# Mutations in a nanobody designed against acyl-CoA thioesterase FadM

Target, FadM from Pseudoteredinibacter: MESTIPVGKDDVNLAGHVDNVVLYRWFNEQRLELFDTVSQRRGKAFVPPYVKTELQFKREVFDHEAVKIELELTHTGNRSFQLYQVLRQDGDICATCETVAVNFCTETQEVIALDESLKALLAELL

Starting nanobody, numbered sequentially rather than by an antibody scheme: QVQLQESGGGLVQAGGSLRLSCAASGIGFSNVFLAWYRQTPGKQRERIAIILPGGNTFYVDSVKGRFTISRDDAKNTMYLQMNSLIPEDTAVYYCNLLFIDVDDEEEFWGRGTQVTVSS

Predicted complex (target, then binder):
Amino acid sequence: MESTIPVGKDDVNLAGHVDNVVLYRWFNEQRLELFDTVSQRRGKAFVPPYVKTELQFKREVFDHEAVKIELELTHTGNRSFQLYQVLRQDGDICATCETVAVNFCTETQEVIALDESLKALLAELL
Amino acid sequence: QVQLQESGGGLVQAGGSLRLSCAASGIGFSNVFLAWYRQTPGKQRERIAIILPGGNTFYVDSVKGRFTISRDDAKNTMYLQMNSLIPEDTAVYYCNLLFIDVDDEEEFWGRGTQVTVSS
């Protein structure tokens, strides 16, 4: 899954680069887009809680070019899954975000296994 | 070695309150789901409250509005505030800790604490 995000002058600070909070917001918004799509396709809410998020900042991001964020499913456990996001500008890796999410069903209030239909849907979208 | 220790149980009159505590050792509260269960003799153990890593809480209908689950991650301690107790709340109360990572899932139980509500 790829997103292209324009970088405007309102996204940069006085030093001329995008703050880390803005980068995290873009990562988070892309994950929410995925979860909204899963929710729509399933006809029920999919809002998995996170147990871990790890960001790395490798290069500064400037307002001269749009950024691209690639999102992939890098691992599946029994009741959890790992998402990995790479933010690039001009082909250079600028930041990464690793997220571990848990399949929590709000209706039953249970942590439940990833069923094959959910795994297949995630593989289709990613 | 992971250990969970409940405290705060006892005998209380109907309409009264108790506060249960569950202290954890050998594991921190990172990446954990915490819950209170209760069990009466001859019945299956029932989860009555759960608190998520992000702090969101969920309750079964029979305790909603009367019981409050909370966590203090700095003290590795979970709590259950039980108000407006009724005789039907008489049970052994267990704390439960579920640690989840992508490749690892571990579930731990306390030994339980008795709560007795007299009419």
């Amino acid at each position: 899954m790829e997103s292209t995000i324009p970088v405007g002058k309102d996204d940069v600070n006085l030093a001329g680069h995008v703050d880390n909070v803005v980068l995290y917001r873009w990562f988070n918004e892309q994950r929410l887009e995925l979860f909204d799509t899963v929710s729509q396709r399933r006809g029920k809410a999919f809002v998995p809680p996170y147990v871990k998020t790890e960001l790395q900042f490798k290069r500064e991001v400037f307002d001269h070019e749009a950024v691209k964020i690639e999102l992939e499913l890098t691992h599946t456990g029994n009741r959890s899954f790992q998402l990995y996001q790479v933010l690039r500008q001009d082909g250079d890796i600028c930041a990464t975000c690793e997220t571990v999410a848990v399949n929590f069903c709000t209706e039953t209030q249970e942590v439940i296994a990833l069923d094959e239909s959910l795994k297949a849907l995630l593989a289709e979208l990613l | 070695q992971v250990q969970l220790q409940e405290s705060g149980g006892g005998l209380v009159q109907a309409g009264g309150s108790l506060r249960l505590s569950c202290a954890a050792s050998g594991i921190g509260f990172s990446n954990v789901f915490l819950a209170w269960y209760r069990q009466t003799p001859g019945k299956q153990r029932e989860r009555i409250a759960i608190i998520l890593p992000g702090g969101n809480t969920f309750y079964v209908d029979s305790v909603k509005g009367r019981f409050t689950i909370s966590r203090d991650d700095a003290k590795n301690t979970m709590y259950l505030q039980m108000n407006s107790l009724i005789p039907e709340d008489t049970a052994v109360y267990y704390c439960n800790l579920l640690f989840i990572d992508v490749d690892d899932e571990e579930e731990f139980w306390g030994r339980g604490t008795q709560v007795t509500v007299s009419s």

The structures and binding effects described here are a prediction model's presumably reasonable estimates, and none has been measured.

## CDR1 and CDR2

The CDR1 mutation F33T is predicted to destabilize the complex severely relative to the starting design, which is the first incumbent. The binder's Phe33 lies against target Pro49, Val51, Val102 and Val111, whereas the threonine mutant cannot be placed on the target with confidence. A small, partly polar side chain probably leaves this hydrophobic patch uncovered.

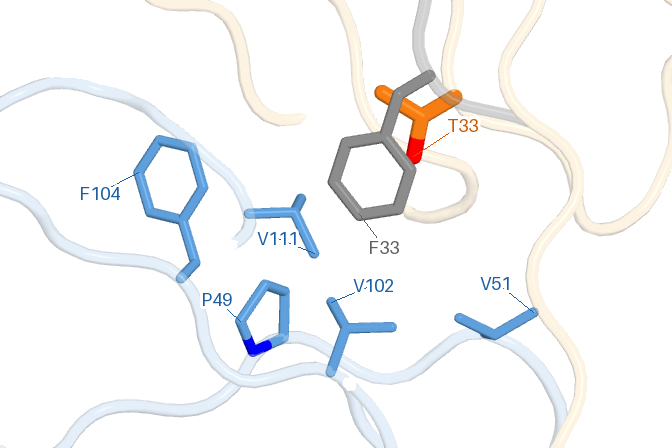
F33T beside target Pro49, Val51, Val102, Phe104 and Val111, with the old side chain in gray, the new one in orange and target residues in blue. Here and below, any dashes link polar atoms that lie close in one sampled model; the description keeps to bonds found in a majority of the models.

F58Y, in CDR2, is predicted to be harmless but no improvement, so the incumbent stays. Tyrosine meets target Phe104, Thr106 and Gln109 just as phenylalanine does, suggesting that the shared ring is what matters. New contacts from binder Ile100 to target Arg79 and Ser80 bring no evident benefit.

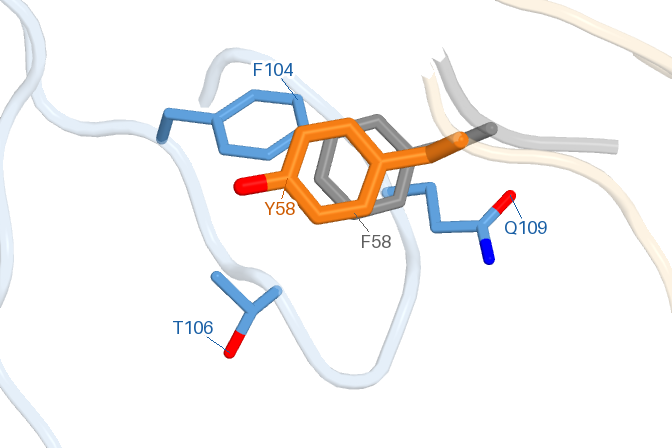
F58Y with target Phe104, Thr106 and Gln109.

The CDR2 mutant P53S underperforms in silico and is dropped. Proline and serine both only graze target Tyr50 and Val51, but contacts change elsewhere. Binder Phe33 loses target Pro49 and binder Phe58 loses target Thr106, while binder Arg47 gains a salt bridge to target Glu110 and binder Glu105 a hydrogen bond to target Asn78. Proline's restricted backbone may help hold the loop and its neighbors in place.

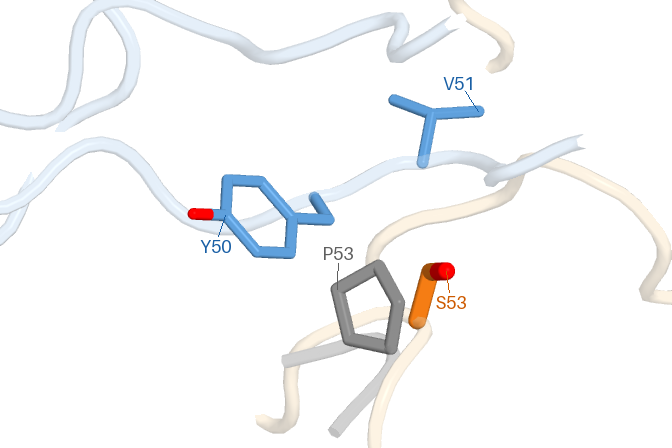
P53S with target Tyr50 and Val51.

N31Q, in CDR1, is expected to enhance affinity, and this mutant becomes the incumbent. Asparagine contacts target Val51, while glutamine, one methylene longer, also reaches the adjacent strand residue Lys52. That lysine now forms a salt bridge with binder Asp101. The gain plausibly reflects both the longer reach and the new charge pair.

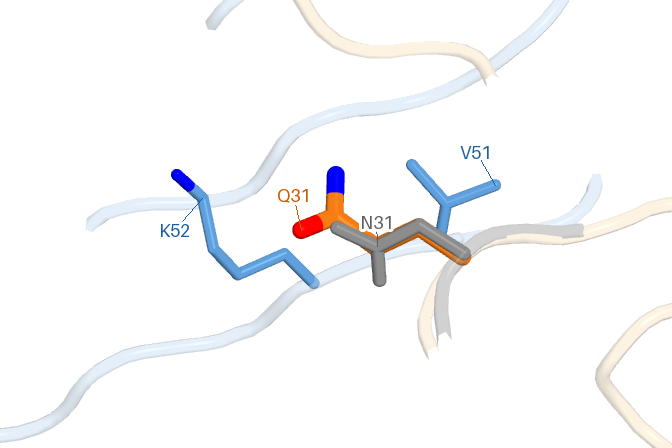
N31Q with target Val51 and Lys52.

## CDR3 at the target's strands and Arg79 loop

I100T is expected to reduce affinity sharply, and the incumbent stands. The binder's isoleucine rests against target Val102, but threonine only brushes that residue and Val51. Binder Glu105 also loses its hydrogen bond to the backbone of target Arg79. Threonine retains the branched shape, so the likely problem is less bulk and a hydroxyl facing a nonpolar surface.

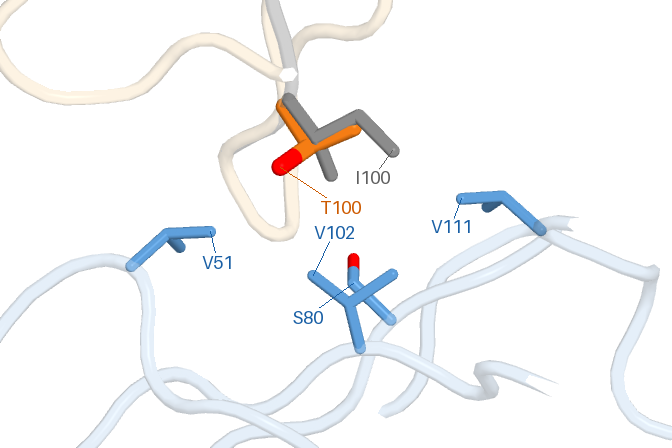
I100T with target Val51, Ser80, Val102 and Val111.

E105T is predicted to be harmful and is not kept. The binder's glutamate lies along target Arg79, pairs with its positive charge and hydrogen-bonds to its backbone. Threonine, short and neutral, makes no lasting contact with the target. The salt bridge from binder Asp101 to target Lys52 also disappears, so the effect seems to spread along CDR3.

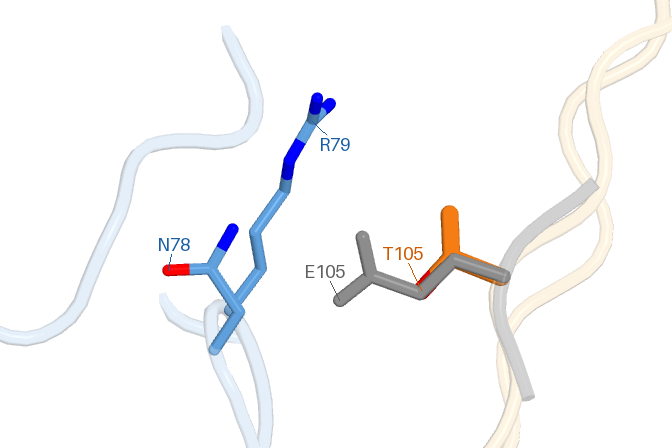
E105T with target Asn78 and Arg79.

## CDR1 and the hydrophobic patch

F33L is predicted to destabilize the complex, leaving the incumbent in place. Whereas phenylalanine spans target Pro49, Val51, Val102 and Val111, leucine makes only glancing contact with Val51 and Val111. In CDR3, binder Asp101 loses its salt bridge to target Lys52, and binder Asp103 no longer rests against target His75. Hydrophobicity alone appears insufficient here.

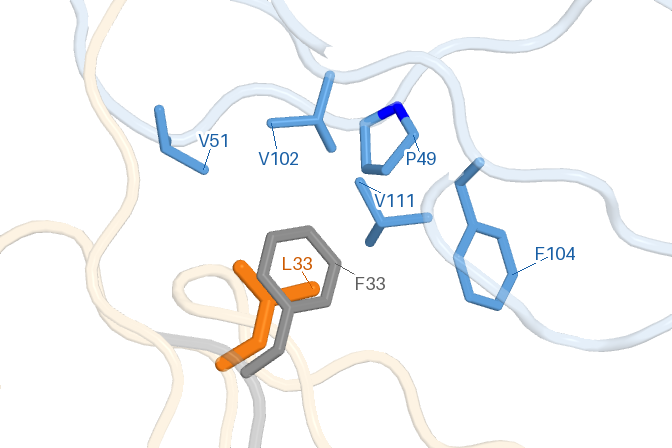
F33L with target Pro49, Val51, Val102, Phe104 and Val111.

F33I underperforms in silico and is set aside. Of the patch that phenylalanine covers, isoleucine holds only target Val51. The same CDR3 contacts are lost as with leucine, and binder Leu52 parts from target Phe104, although binder Arg47 gains contact with target Glu110. The threonine, leucine and isoleucine mutants together suggest that this site needs a broad, flat ring.

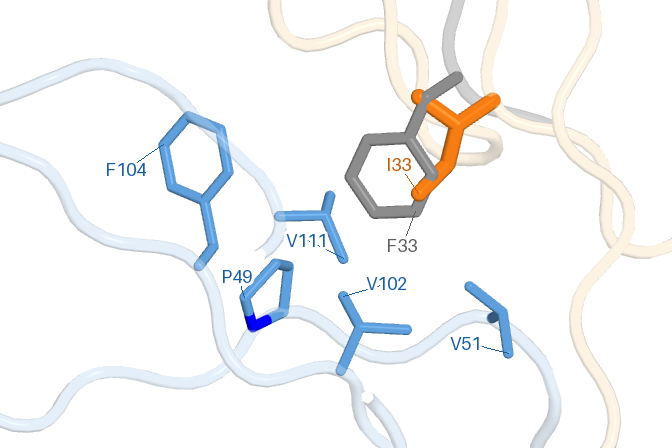
F33I with target Pro49, Val51, Val102, Phe104 and Val111.

## Contacts with the target's loops

Y59S, in CDR2, leaves predicted affinity essentially unchanged and is not adopted. Both tyrosine and serine hydrogen-bond to target Gln109 through the binder's backbone, which probably explains why the ring is dispensable.

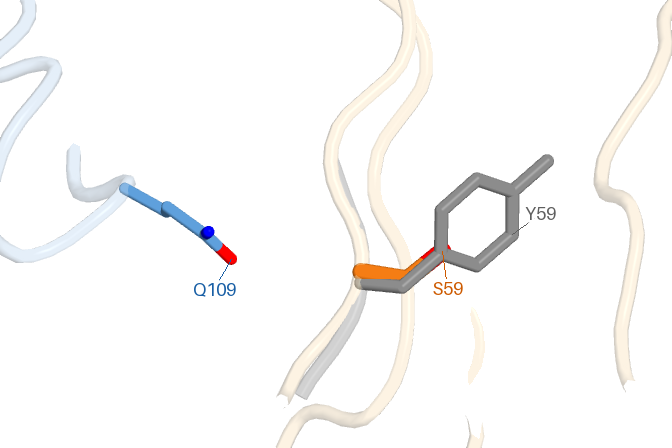
Y59S with target Gln109.

E105V, in CDR3, is predicted to be very harmful and is discarded. Valine still touches target Arg79 but can form neither glutamate's salt bridge nor its hydrogen bond. Binder Ile50, Tyr59 and Asp101 lose their links to target Phe104, Gln109 and Lys52, respectively, while binder Phe33 gains Phe104. As with threonine, the missing carboxylate is the likely cause, though the wider losses may explain why valine fares worse.

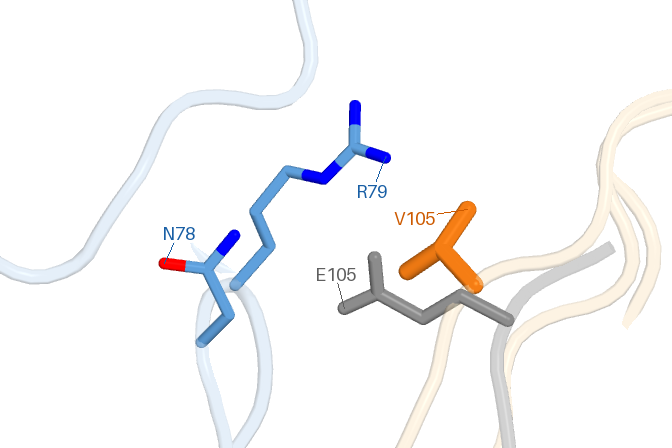
E105V with target Asn78 and Arg79.

## CDR3 and CDR2 against the strands

The CDR3 mutation V102I is predicted to stabilize the complex and is carried forward with N31Q in the new incumbent. The binder's valine contacts target His75 and Val100. Isoleucine gives up Val100 but settles against target His75, Thr76, Ser80, Phe81 and Gln82. One extra carbon seems to fill the space over these strands more snugly while preserving the branched shape.

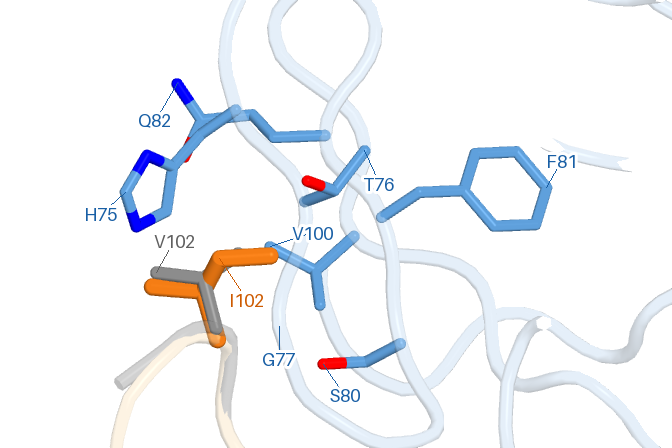
V102I with target His75, Thr76, Gly77, Ser80, Phe81, Gln82 and Val100.

For P53F, in CDR2, the prediction is a large loss of affinity, so proline stays. Phenylalanine presses against target Val51, whereas proline only skims Val51 and Tyr50. The contacts do not explain this loss. Since serine is also unfavorable, proline's influence on loop shape may matter more than added surface.

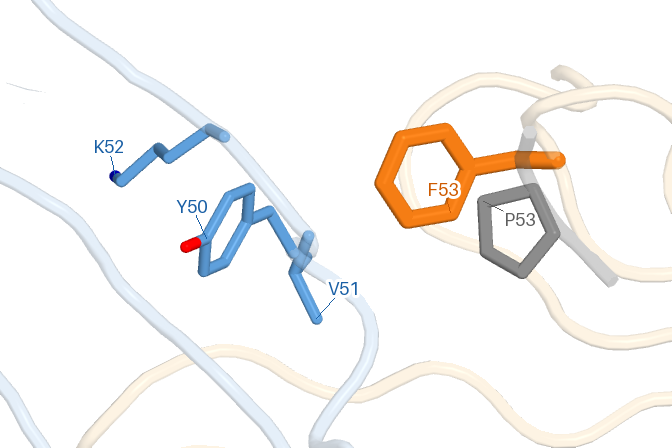
P53F with target Tyr50, Val51 and Lys52.

N56E, also in CDR2, performs on a par with the incumbent in silico and is not retained. Neither side chain consistently engages the target, so the added negative charge has no evident partner.

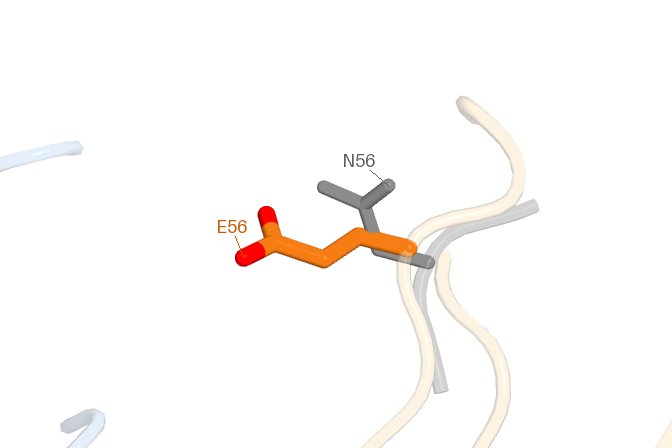
N56E, with no target residue near enough to be drawn.

In CDR3, I102W is predicted to destabilize the complex strongly and is rejected. Of isoleucine's partners, tryptophan keeps only target Gln82, lying instead against target Lys52, Thr53, Glu54, Glu98, Thr99 and Val100. The whole binder shifts: its Phe33 and Leu52 leave target Pro49, and its Arg47 trades packing against target Gln109 for a salt bridge to Glu110. The indole is probably too large for the site that isoleucine fills, and its new contacts do not make up for the displacement.

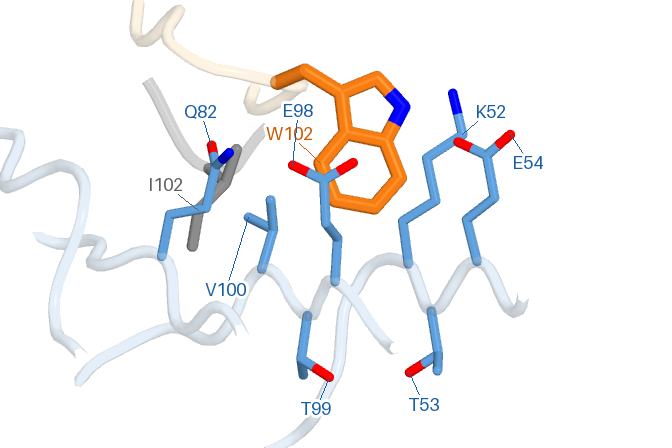
I102W, with the old binder overlaid on the new pose, beside target Lys52, Thr53, Glu54, Gln82, Glu98, Thr99 and Val100.

## CDR1 and CDR3

V32T, in CDR1, is predicted to be harmless, with no gain to displace the incumbent. Although the position lies between binder Gln31 and Phe33, neither valine nor the similarly shaped threonine maintains contact with the target.

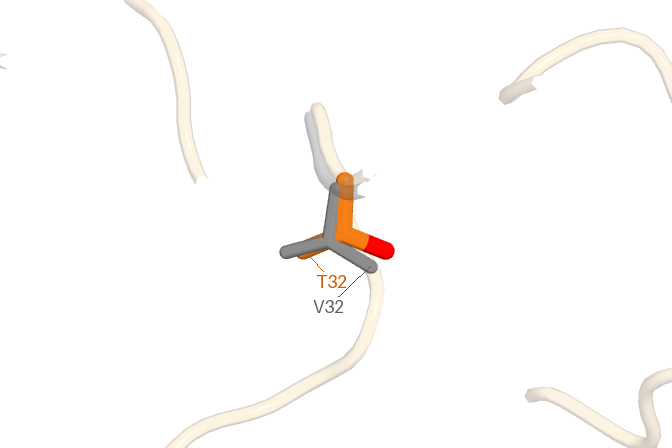
V32T, with no target residue close enough to be shown.

E105V, now tested in CDR3 alongside Ile102, is expected to reduce affinity greatly and is again dropped. Valine touches target Arg79 without glutamate's polar bonds. Binder Gln31 and Asp101 both lose target Lys52, and binder Leu98 loses Arg79, while binder Phe33 gains target Phe104. The closer fit at binder position 102 apparently cannot replace the charge pair.

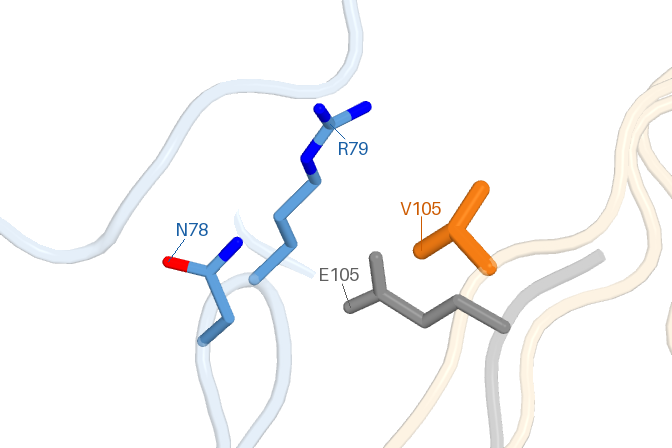
E105V with target Asn78 and Arg79.

The CDR3 mutation F99Y is predicted to be neutral, and the incumbent is unchanged. Neither ring makes a persistent contact with the target, consistent with the added hydroxyl having little effect.

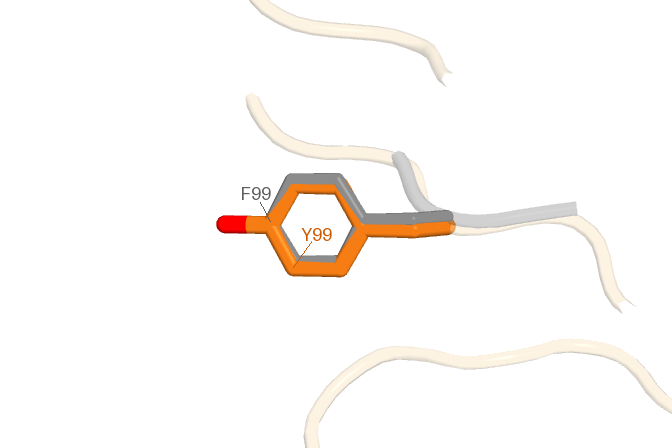
F99Y, with no target residue within drawing range.

## The complex and its interface

The best design carries N31Q and V102I. It outperforms the starting nanobody in silico, and its interface is predicted with confidence.

Final nanobody: QVQLQESGGGLVQAGGSLRLSCAASGIGFSQVFLAWYRQTPGKQRERIAIILPGGNTFYVDSVKGRFTISRDDAKNTMYLQMNSLIPEDTAVYYCNLLFIDIDDEEEFWGRGTQVTVSS

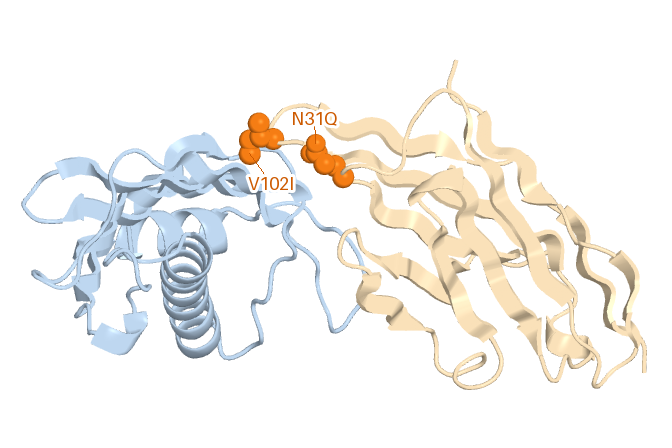
The whole final complex, with the target in pale blue, the binder in pale orange and the side chains that differ from the start as orange spheres.

The predictions favor a binder that covers the target's hydrophobic patch of Pro49, Val51, Val102 and Val111, using phenylalanine at position 33 and isoleucine at 100. Binder position 102 does best with isoleucine, a medium-sized branched side chain, over the strands bearing target His75 and Gln82. Binder Ile50, Leu52 and an aromatic residue at 58 surround target Phe104.

Among polar contacts, the models favor glutamate at binder position 105 for target Arg79, and glutamine at 31 for target Lys52, which also pairs with binder Asp101. Binder Arg47 and Asp103 hydrogen-bond to the target's Thr108–Gln109 backbone and His75, respectively, although neither has been varied. Binder positions 32, 56, 59 and 99 tolerate the substitutions tried without benefiting from them.

The changes to avoid, according to the predictions, are smaller nonaromatic side chains at binder position 33, threonine at 100, tryptophan-sized bulk at 102, loss of the carboxylate at 105 and replacement of Pro53, despite its slight direct contact with the target.